Designing a Minibinder for a Flammeovirgaceae Aspartic Protease

The surface covered by the binder combined a greasy stretch of helix, a glycine-rich loop and an exposed aspartate. It belonged to a retroviral-like aspartic protease family protein from Flammeovirgaceae, and the binder was a 79-residue miniprotein that met it mainly through its first and third helices.

Target sequence: MSAKKADFSLKSDTTSYNTKETKILNKTGMPIIEGTLNGKKAYFLLDTGSSLSLLNSLDAKKYGFRLWKQKSISISGIGGRGSKLWEVIHADIKIGNKNIKGMINALNISGIEQFLRKKTKYRISGIIGSDVMQYHGFVVDYTEGKCIIKK

Starting binder: SDDDGPQLTDADIDLLLENGESLVRQARERVRREGLPPSKFLSVLRDVAAAFFRKHGKADKVSAIKFDTFVRLFAAFAQ

Predicted structure:
């Protein structure tokens, strides 16, 4: 029967399986997703209002990434006067089964982390901004409660 | 140094959250009263929260609450 598997092929072609997805853990305010950072469970805030993605510089020892070079003073104003922005090396990040590139900056974001910990049960290790989201084709689906990573 | 950046304590965040609805209301009232466009709400809220911290002896921590991501979170959870 040449049409014997039409039903099977339609059901077997679930495009959602071919895209990398993860559950949105907190839908109120800004979404939080789970991944790994150097093989350890880590949580990330998705913030389309941030043009720069950041790891929490205070998490370097816990997760085993390195603060390599302090960047120019003009960036130090992101978190206010005296904040140090660091180039990051040795940060291997996965969300779903996607390797996430572009998480190459760190800043002390402990205030944001503490705020979210108090309002949610999640301790974030970073903020994924529009730079990484655009590069990897993030789609935040509030209706289905998921984040799809197309690339 | 990194220590001078967003170095908030749990007590600092509790103080903001305990007053969150009032601070948001003040920001909205100021936007309305001064005839500002709605797009100015977050910048006004930032200023209202900063003034609140200065009033409560936390001037050294104002930079942490002026962080754009922080203000967006505060607005989202204070309402």
């Amino acid at each position: 029967m040449s049409a014997k598997k039409a039903d099977f092929s339609l059901k077997s072609d679930t495009t959602s399986y071919n895209t990398k997805e993860t559950k949105i853990l907190n839908k109120t305010g800004m979404p939080i997703i789970e991944g790994t950072l150097n093989g350890k469970k880590a949580y990330f805030l998705l913030d389309t209002g941030s043009s720069l993605s950041l790891l929490n510089s205070l998490d370097a020892k816990k997760y085993g990434f390195r603060l390599w070079k302090q960047k120019s003073i003009s960036i130090s104003g992101i978190g206010g006067r005296g904040s140090k922005l660091w180039e990051v090396i040795h940060a291997d990040i996965k969300i779903g089964n996607k390797n996430i590139k572009g998480m190459i900056n760190a800043l002390n974001i402990s205030g944001i982390e503490q705020f979210l910990r108090k309002k949610t049960k999640y301790r974030i290790s970073g903020i994924i901004g529009s730079d990484v989201m655009q590069y990897h084709g993030f789609v935040v689906d509030y209706t289905e409660g998921k984040c799809i990573i197309k690339k | 140094s990194d220590d001078d950046g967003p170095q908030l304590t749990d007590a600092d965040i509790d103080l903001l959250l305990e007053n969150g609805e009032s601070l948001v209301r003040q920001a909205r009232e100021r936007v309305r009263r001064e005839g500002l466009p709605p797009s100015k709400f977050l910048s006004v809220l930032r200023d209202v929260a900063a003034a609140f911290f200065r009033k409560h002896g936390k001037a050294d921590k104002v930079s942490a609450i002026k962080f754009d991501t922080f203000v967006r979170l505060f607005a989202a959870f204070a309402q």

Every structure and binding outcome here came from computation, and none was measured. Each candidate was made from the best design so far, called the reference, and compared with it. Edits always name binder residues.

The first candidate was L17Q/F74H. L17 lay against the target's F115 and K119, and F74 grazed the same F115. Predicted affinity was much lower, and no reliable binding mode emerged. Making both neighbors of that aromatic ring more polar probably weakened a hydrophobic patch.

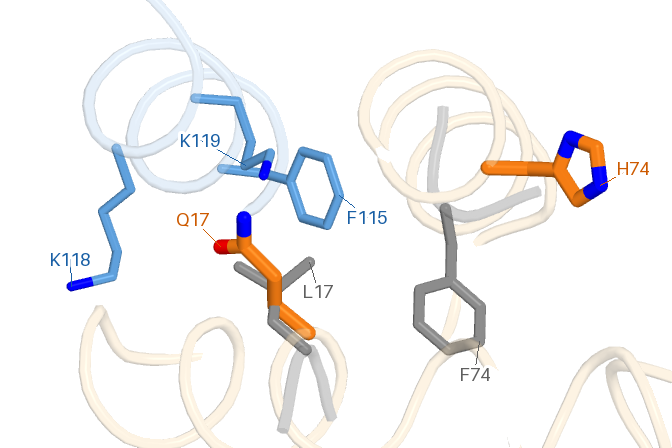
F74H and L17Q, laid onto the earlier pose near target F115, K118 and K119, with old side chains gray, new ones orange and target residues blue. These views use one predicted model apiece and draw its polar contacts as dashes; the text goes by what most predictions agree on, which may be fewer bonds.

In L8S/F70L/L73Y, L8 had touched the target's G111 and hydrogen-bonded through its backbone to Q114. F70 had covered target G111, I112 and F115, and L73 target M30, F115 and L116. Predicted affinity dropped sharply. In a shifted pose, S8 made no lasting contact, L70 kept only the target's I112, and Y73 turned toward its D47, forming a hydrogen bond. That bond apparently could not replace the lost cover over the target helix.

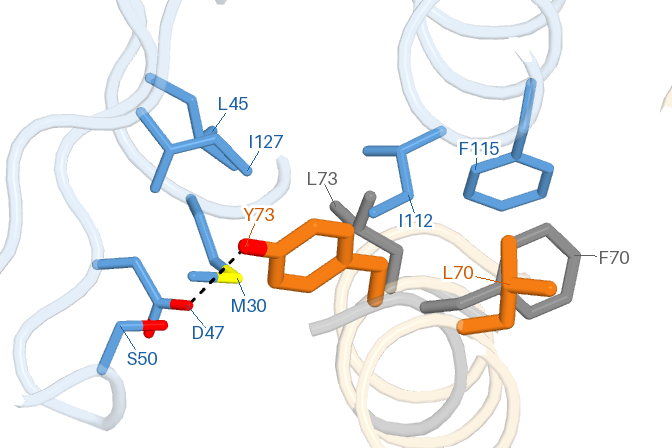
L73Y and F70L near target M30, D47, I112 and F115.

F67W/R72Y/L73I altered the third helix. F67 nestled among the target's I78, G79, L107, I109 and I112, R72 formed a salt bridge with its D47, and L73 met its M30, F115 and L116. The result was far lower predicted affinity, with no dependable pose. Lost charge pairing, a bulkier ring or a differently branched side chain could each have contributed.

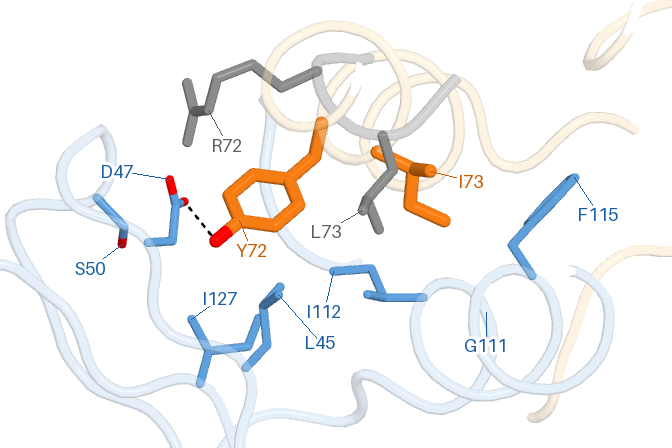
L73I and R72Y near target D47, S50, I112 and F115.

S43D/A64S changed residues in the second and third helices that had no persistent contact with the target. Predicted affinity was higher, and this became the reference. Neither new residue touched the target steadily, but the binder shifted, bringing I65 against target I75 and K66 against target L107 and N108, while L8 and I13 lost contacts. The edited side chains offered no direct explanation.

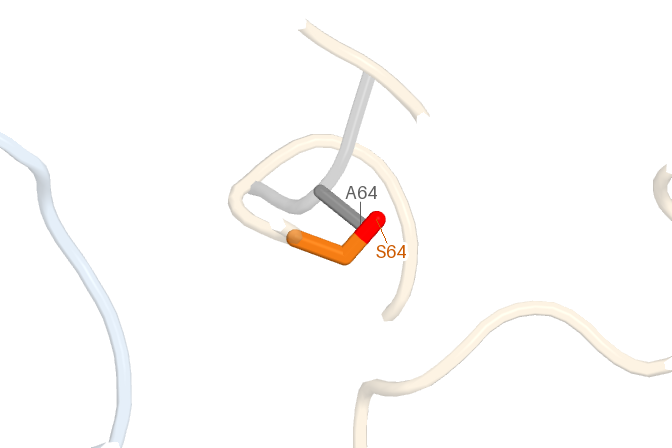
A64S, with the old binder laid onto the new pose and no target residue near enough to draw.

Next came P6G/I13F/F77L. P6 brushed the target's R81, I13 touched its G111, and F77 spread across its T28, G29, F115, L116, K119 and T120. Predicted affinity fell a long way. G6 lost contact and F13 added the target's I112, while L77 retained only its F115 and K119. The leucine probably covered too little, and the new ring at 13 may have displaced the binder's F70, which left target G111 and I112.

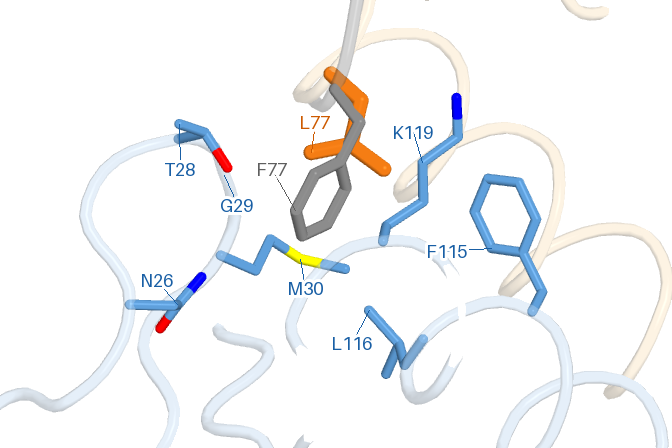
F77L near target T28, G29, F115, L116 and K119.

In E21A/K66N, E21 had just reached the target's K119, while K66 rested on its L107 and hydrogen-bonded to its N108 backbone. This candidate had much lower predicted affinity. A21 made no steady contact, and N66 kept the hydrogen bond while trading target L107 for I112. Such modest changes did not account well for the size of the loss.

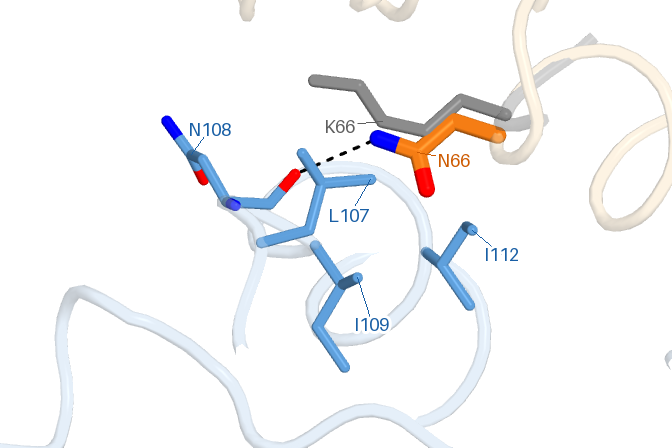
K66N near target L107, N108, I109 and I112.

L8P/T69I paired a loop edit with a helix edit. By then L8 had no regular contact, and T69 touched the target's I112. Predicted affinity rose, and both edits were carried forward. The pose adjusted, with P8 skimming the target's G111 and I69 meeting both its I112 and I127. Replacing a hydroxyl with hydrocarbon plausibly suited those isoleucines, though proline might also have helped by stiffening the loop.

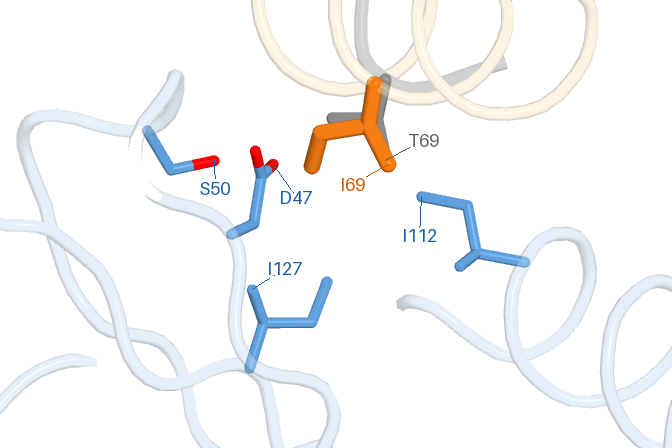
T69I near target D47, S50, I112 and I127.

R54G/F67Y/R72H followed. R54 hydrogen-bonded to the backbone of the target's I78, F67 leaned on that residue, and R72 bridged to target D47 while hydrogen-bonding to G49 and S50. Predicted affinity was far lower, and the complex could not be placed with confidence. Histidine, shorter and mostly neutral, was probably a poor substitute for arginine, although the other edits could also have disturbed the hold on the target loop.

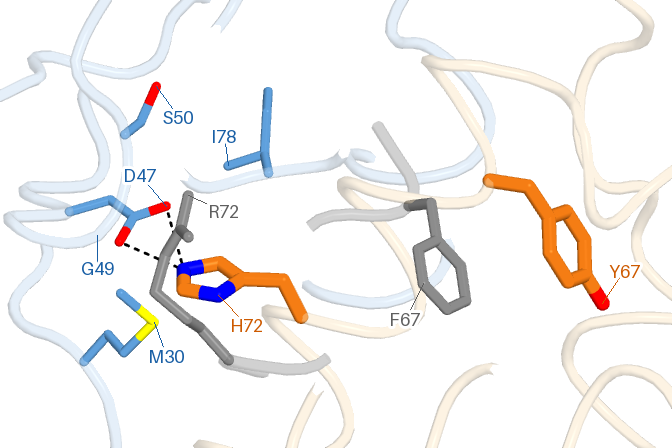
R72H and F67Y near target D47, G49, S50 and I78.

In F67Q/A76L, F67 had lain on the target's I78, and A76 against its G29 and M30. A large fall in predicted affinity followed, again without a trustworthy pose. Glutamine may have been too polar for the isoleucine, or leucine too large for the space that alanine filled.

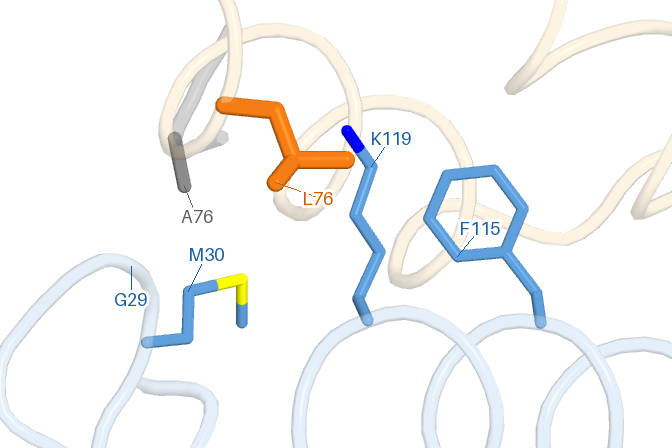
A76L, laid onto the earlier pose, near target G29, M30, F115 and K119.

K66L/F74E replaced a lysine that touched the target's L107, N108 and I112, and a phenylalanine that sat on its F115. Predicted affinity came out much lower. The binder moved, and neither new residue held a contact. Leucine could not make the lysine's side-chain hydrogen bond, and a carboxylate was probably unwelcome beside the target's aromatic ring.

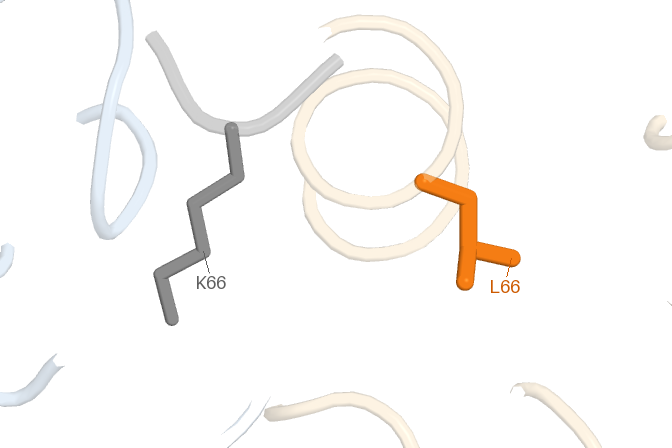
K66L, with the old binder laid onto the new pose and no target residue near enough to draw.

With D4P/L16M, the residues replaced were D4, whose backbone hydrogen-bonded to the target's R81, and L16, which touched its F115. Predicted affinity declined steeply. P4 only grazed target K84, M16 made no stable contact, and the binder's I13 also left target F115. Proline's inability to donate a backbone hydrogen bond may have mattered, as may the thinner packing around F115.

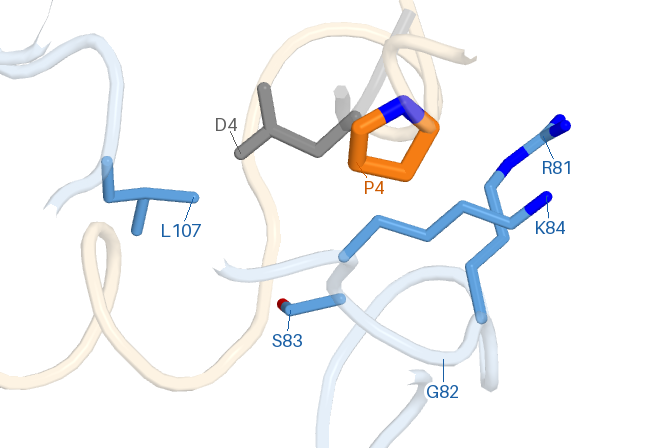
D4P near target R81, G82, S83 and K84.

The next candidate was P8K/R72E. P8 lightly touched the target's G111, and R72 engaged its D47, G49 and S50. Here predicted affinity was far lower. K8 found no steady partner, and E72 put a negative charge beside the target's D47. Turning attraction into repulsion was the likeliest cause, consistent with the losses seen when tyrosine or histidine occupied this position.

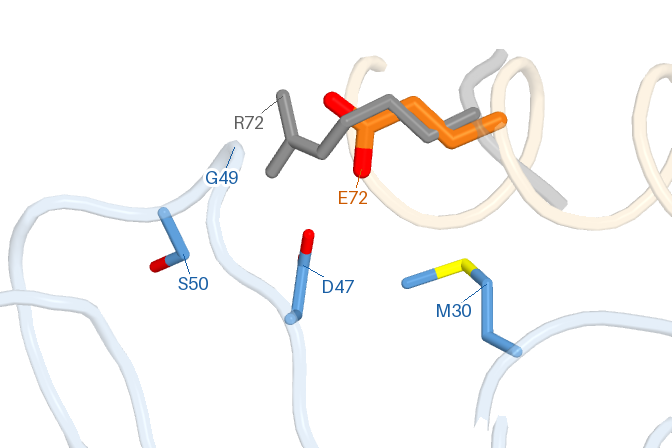
R72E near target M30, D47, G49 and S50.

In R54N/L73I, R54 had bonded to the target's I78 backbone, and L73 had sat among its M30, F115 and L116. Predicted affinity was greatly reduced. N54 lost contact, I73 exchanged target M30 for L45, and the binder's I13 and L16 came away from target F115. Asparagine was probably too short to reach, and isoleucine's branching may have altered how the helices sat.

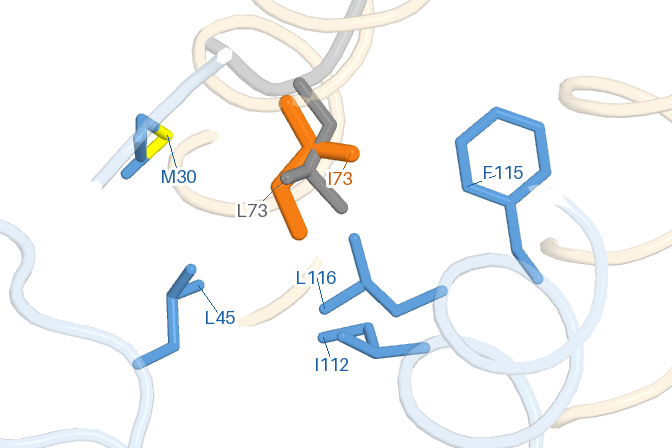
L73I near target M30, L45, F115 and L116.

A59Q/S64Q/F70L came next. A59 touched the target's I78, S64 now met its I75 and S76 backbone, and F70 covered its G111, I112 and F115. The candidate was much lower in predicted affinity. Q59 added a backbone hydrogen bond with target G79, Q64 lost the bond to target S76, and L70 again reached only target I112. That repeated shrinkage suggested that position 70 benefited from a broad ring.

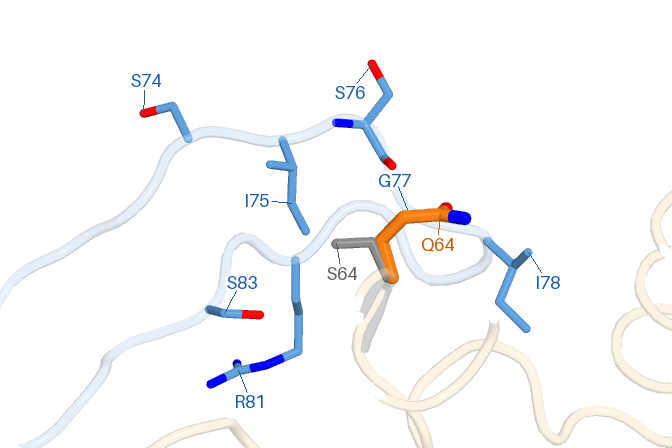
S64Q near target I75, S76 and I78.

D10S/I69T changed D10, at the fringe of the target's Q114, and I69, which met its I112 and I127. Predicted affinity fell markedly. S10 had no lasting contact, T69 lost the target's I127, and neighboring R72 lost its hydrogen bond to target S50. This reversal strengthened the case for isoleucine at 69, though the accompanying edit prevented a clean test.

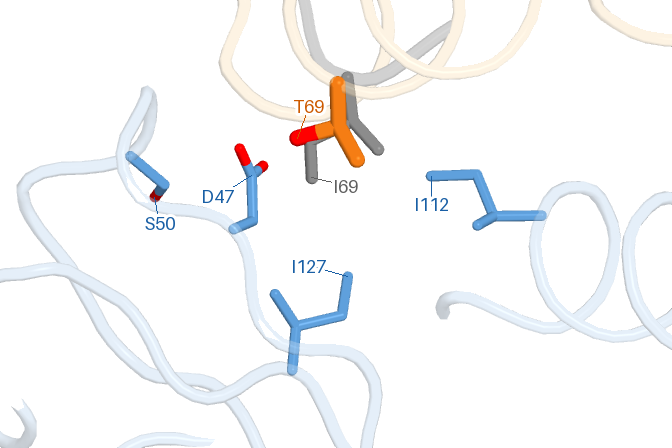
I69T near target D47, S50, I112 and I127.

D4N/A59V/V62L involved only loop residues. D4 bonded through its backbone to the target's R81, A59 touched its I78, and V62 skimmed its R81. Predicted affinity was lower. N4 moved to target S57 and N108, L62 grazed target I78, and both V59 and the binder's F53 lost that isoleucine. The new contacts seemingly did not make up for a looser grip on the target loop.

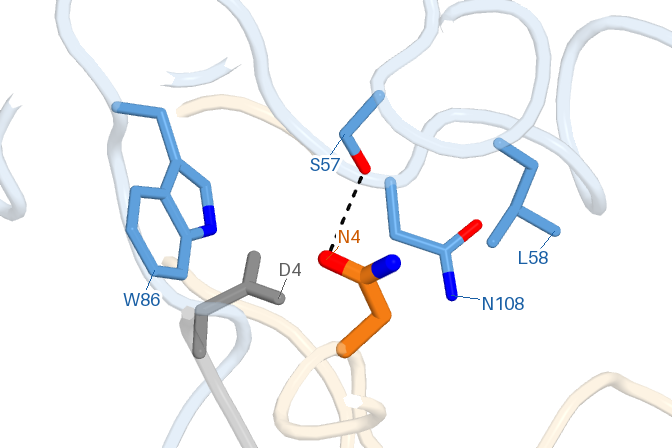
D4N, with the old binder laid onto the new pose, near target S57, L58, W86 and N108.

In K58L/K66E/D68E, only K66 had engaged the target, at L107, I112 and the N108 backbone. Predicted affinity was higher, making this the new reference. The binder's L58 and E68 remained without steady contacts. E66 formed a salt bridge with the target's R81, lay against its I109 and I112, and hydrogen-bonded to its G111 backbone. Neither asparagine nor leucine could have supplied that charge pairing, so it was a plausible source of the gain, though it was never tested alone.

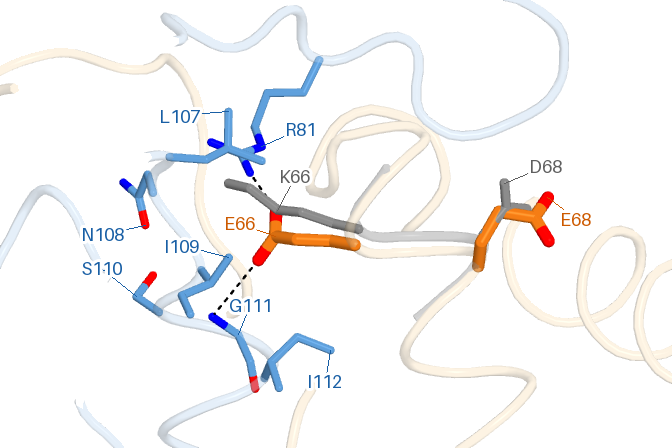
K66E and D68E near target R81, I109, G111 and I112.

Q7K/I13V/A59E followed. Q7 hydrogen-bonded to the target's S110, I13 touched its G111, Q114 and F115, and A59 met its I78 and G80. Predicted affinity was essentially unchanged, so the reference stayed. K7 bonded to target S83 and N108, V13 kept target Q114 and F115, and E59 lay along target I78 and G79. Some backbone bonds to the target disappeared elsewhere, and gains and losses apparently balanced.

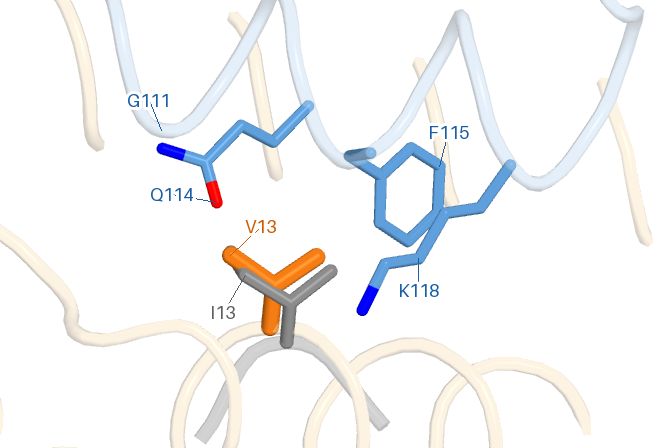
I13V near target G111, Q114, F115 and K118.

The best design overall therefore carried L8P/S43D/K58L/A64S/K66E/D68E/T69I. Its predicted affinity was much higher than that of the starting binder, and its interface was modelled with confidence.

Final binder: SDDDGPQPTDADIDLLLENGESLVRQARERVRREGLPPSKFLDVLRDVAAAFFRKHGLADKVSSIEFEIFVRLFAAFAQ

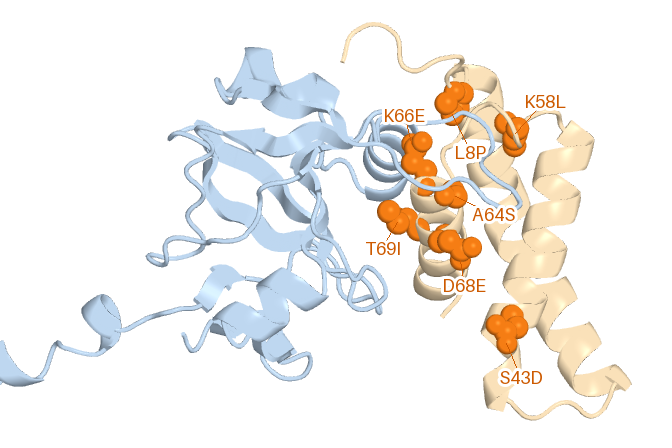
The final complex, with the target pale blue, the binder pale orange and side chains that differ from the start as orange spheres.

Because edits always came in groups, the lessons for single positions remained inferences. Above all, the predictions favored continuous hydrophobic cover over the target's I112, F115 and L116. The binder supplied it with aromatic rings at 70, 74 and 77, leucines at 16, 17 and 73, and an aliphatic residue at 13. Isoleucine at 69 extended that cover to the target's I127, phenylalanine at 67 met its I78, and a small alanine at 76 fitted against its G29 and M30.

Around this core, the predictions favored complementary charges: arginine at 72 for the target's D47, glutamate at 66 for its R81, and aspartates at 10 and 14 for its K118. Positions 7 and 59 appeared to have some latitude. The changes to avoid, by these predictions, were polar or smaller replacements for the core aromatics, extra bulk at 76, proline at 4 and loss of the arginine at 72, especially to an acid facing the target's aspartate.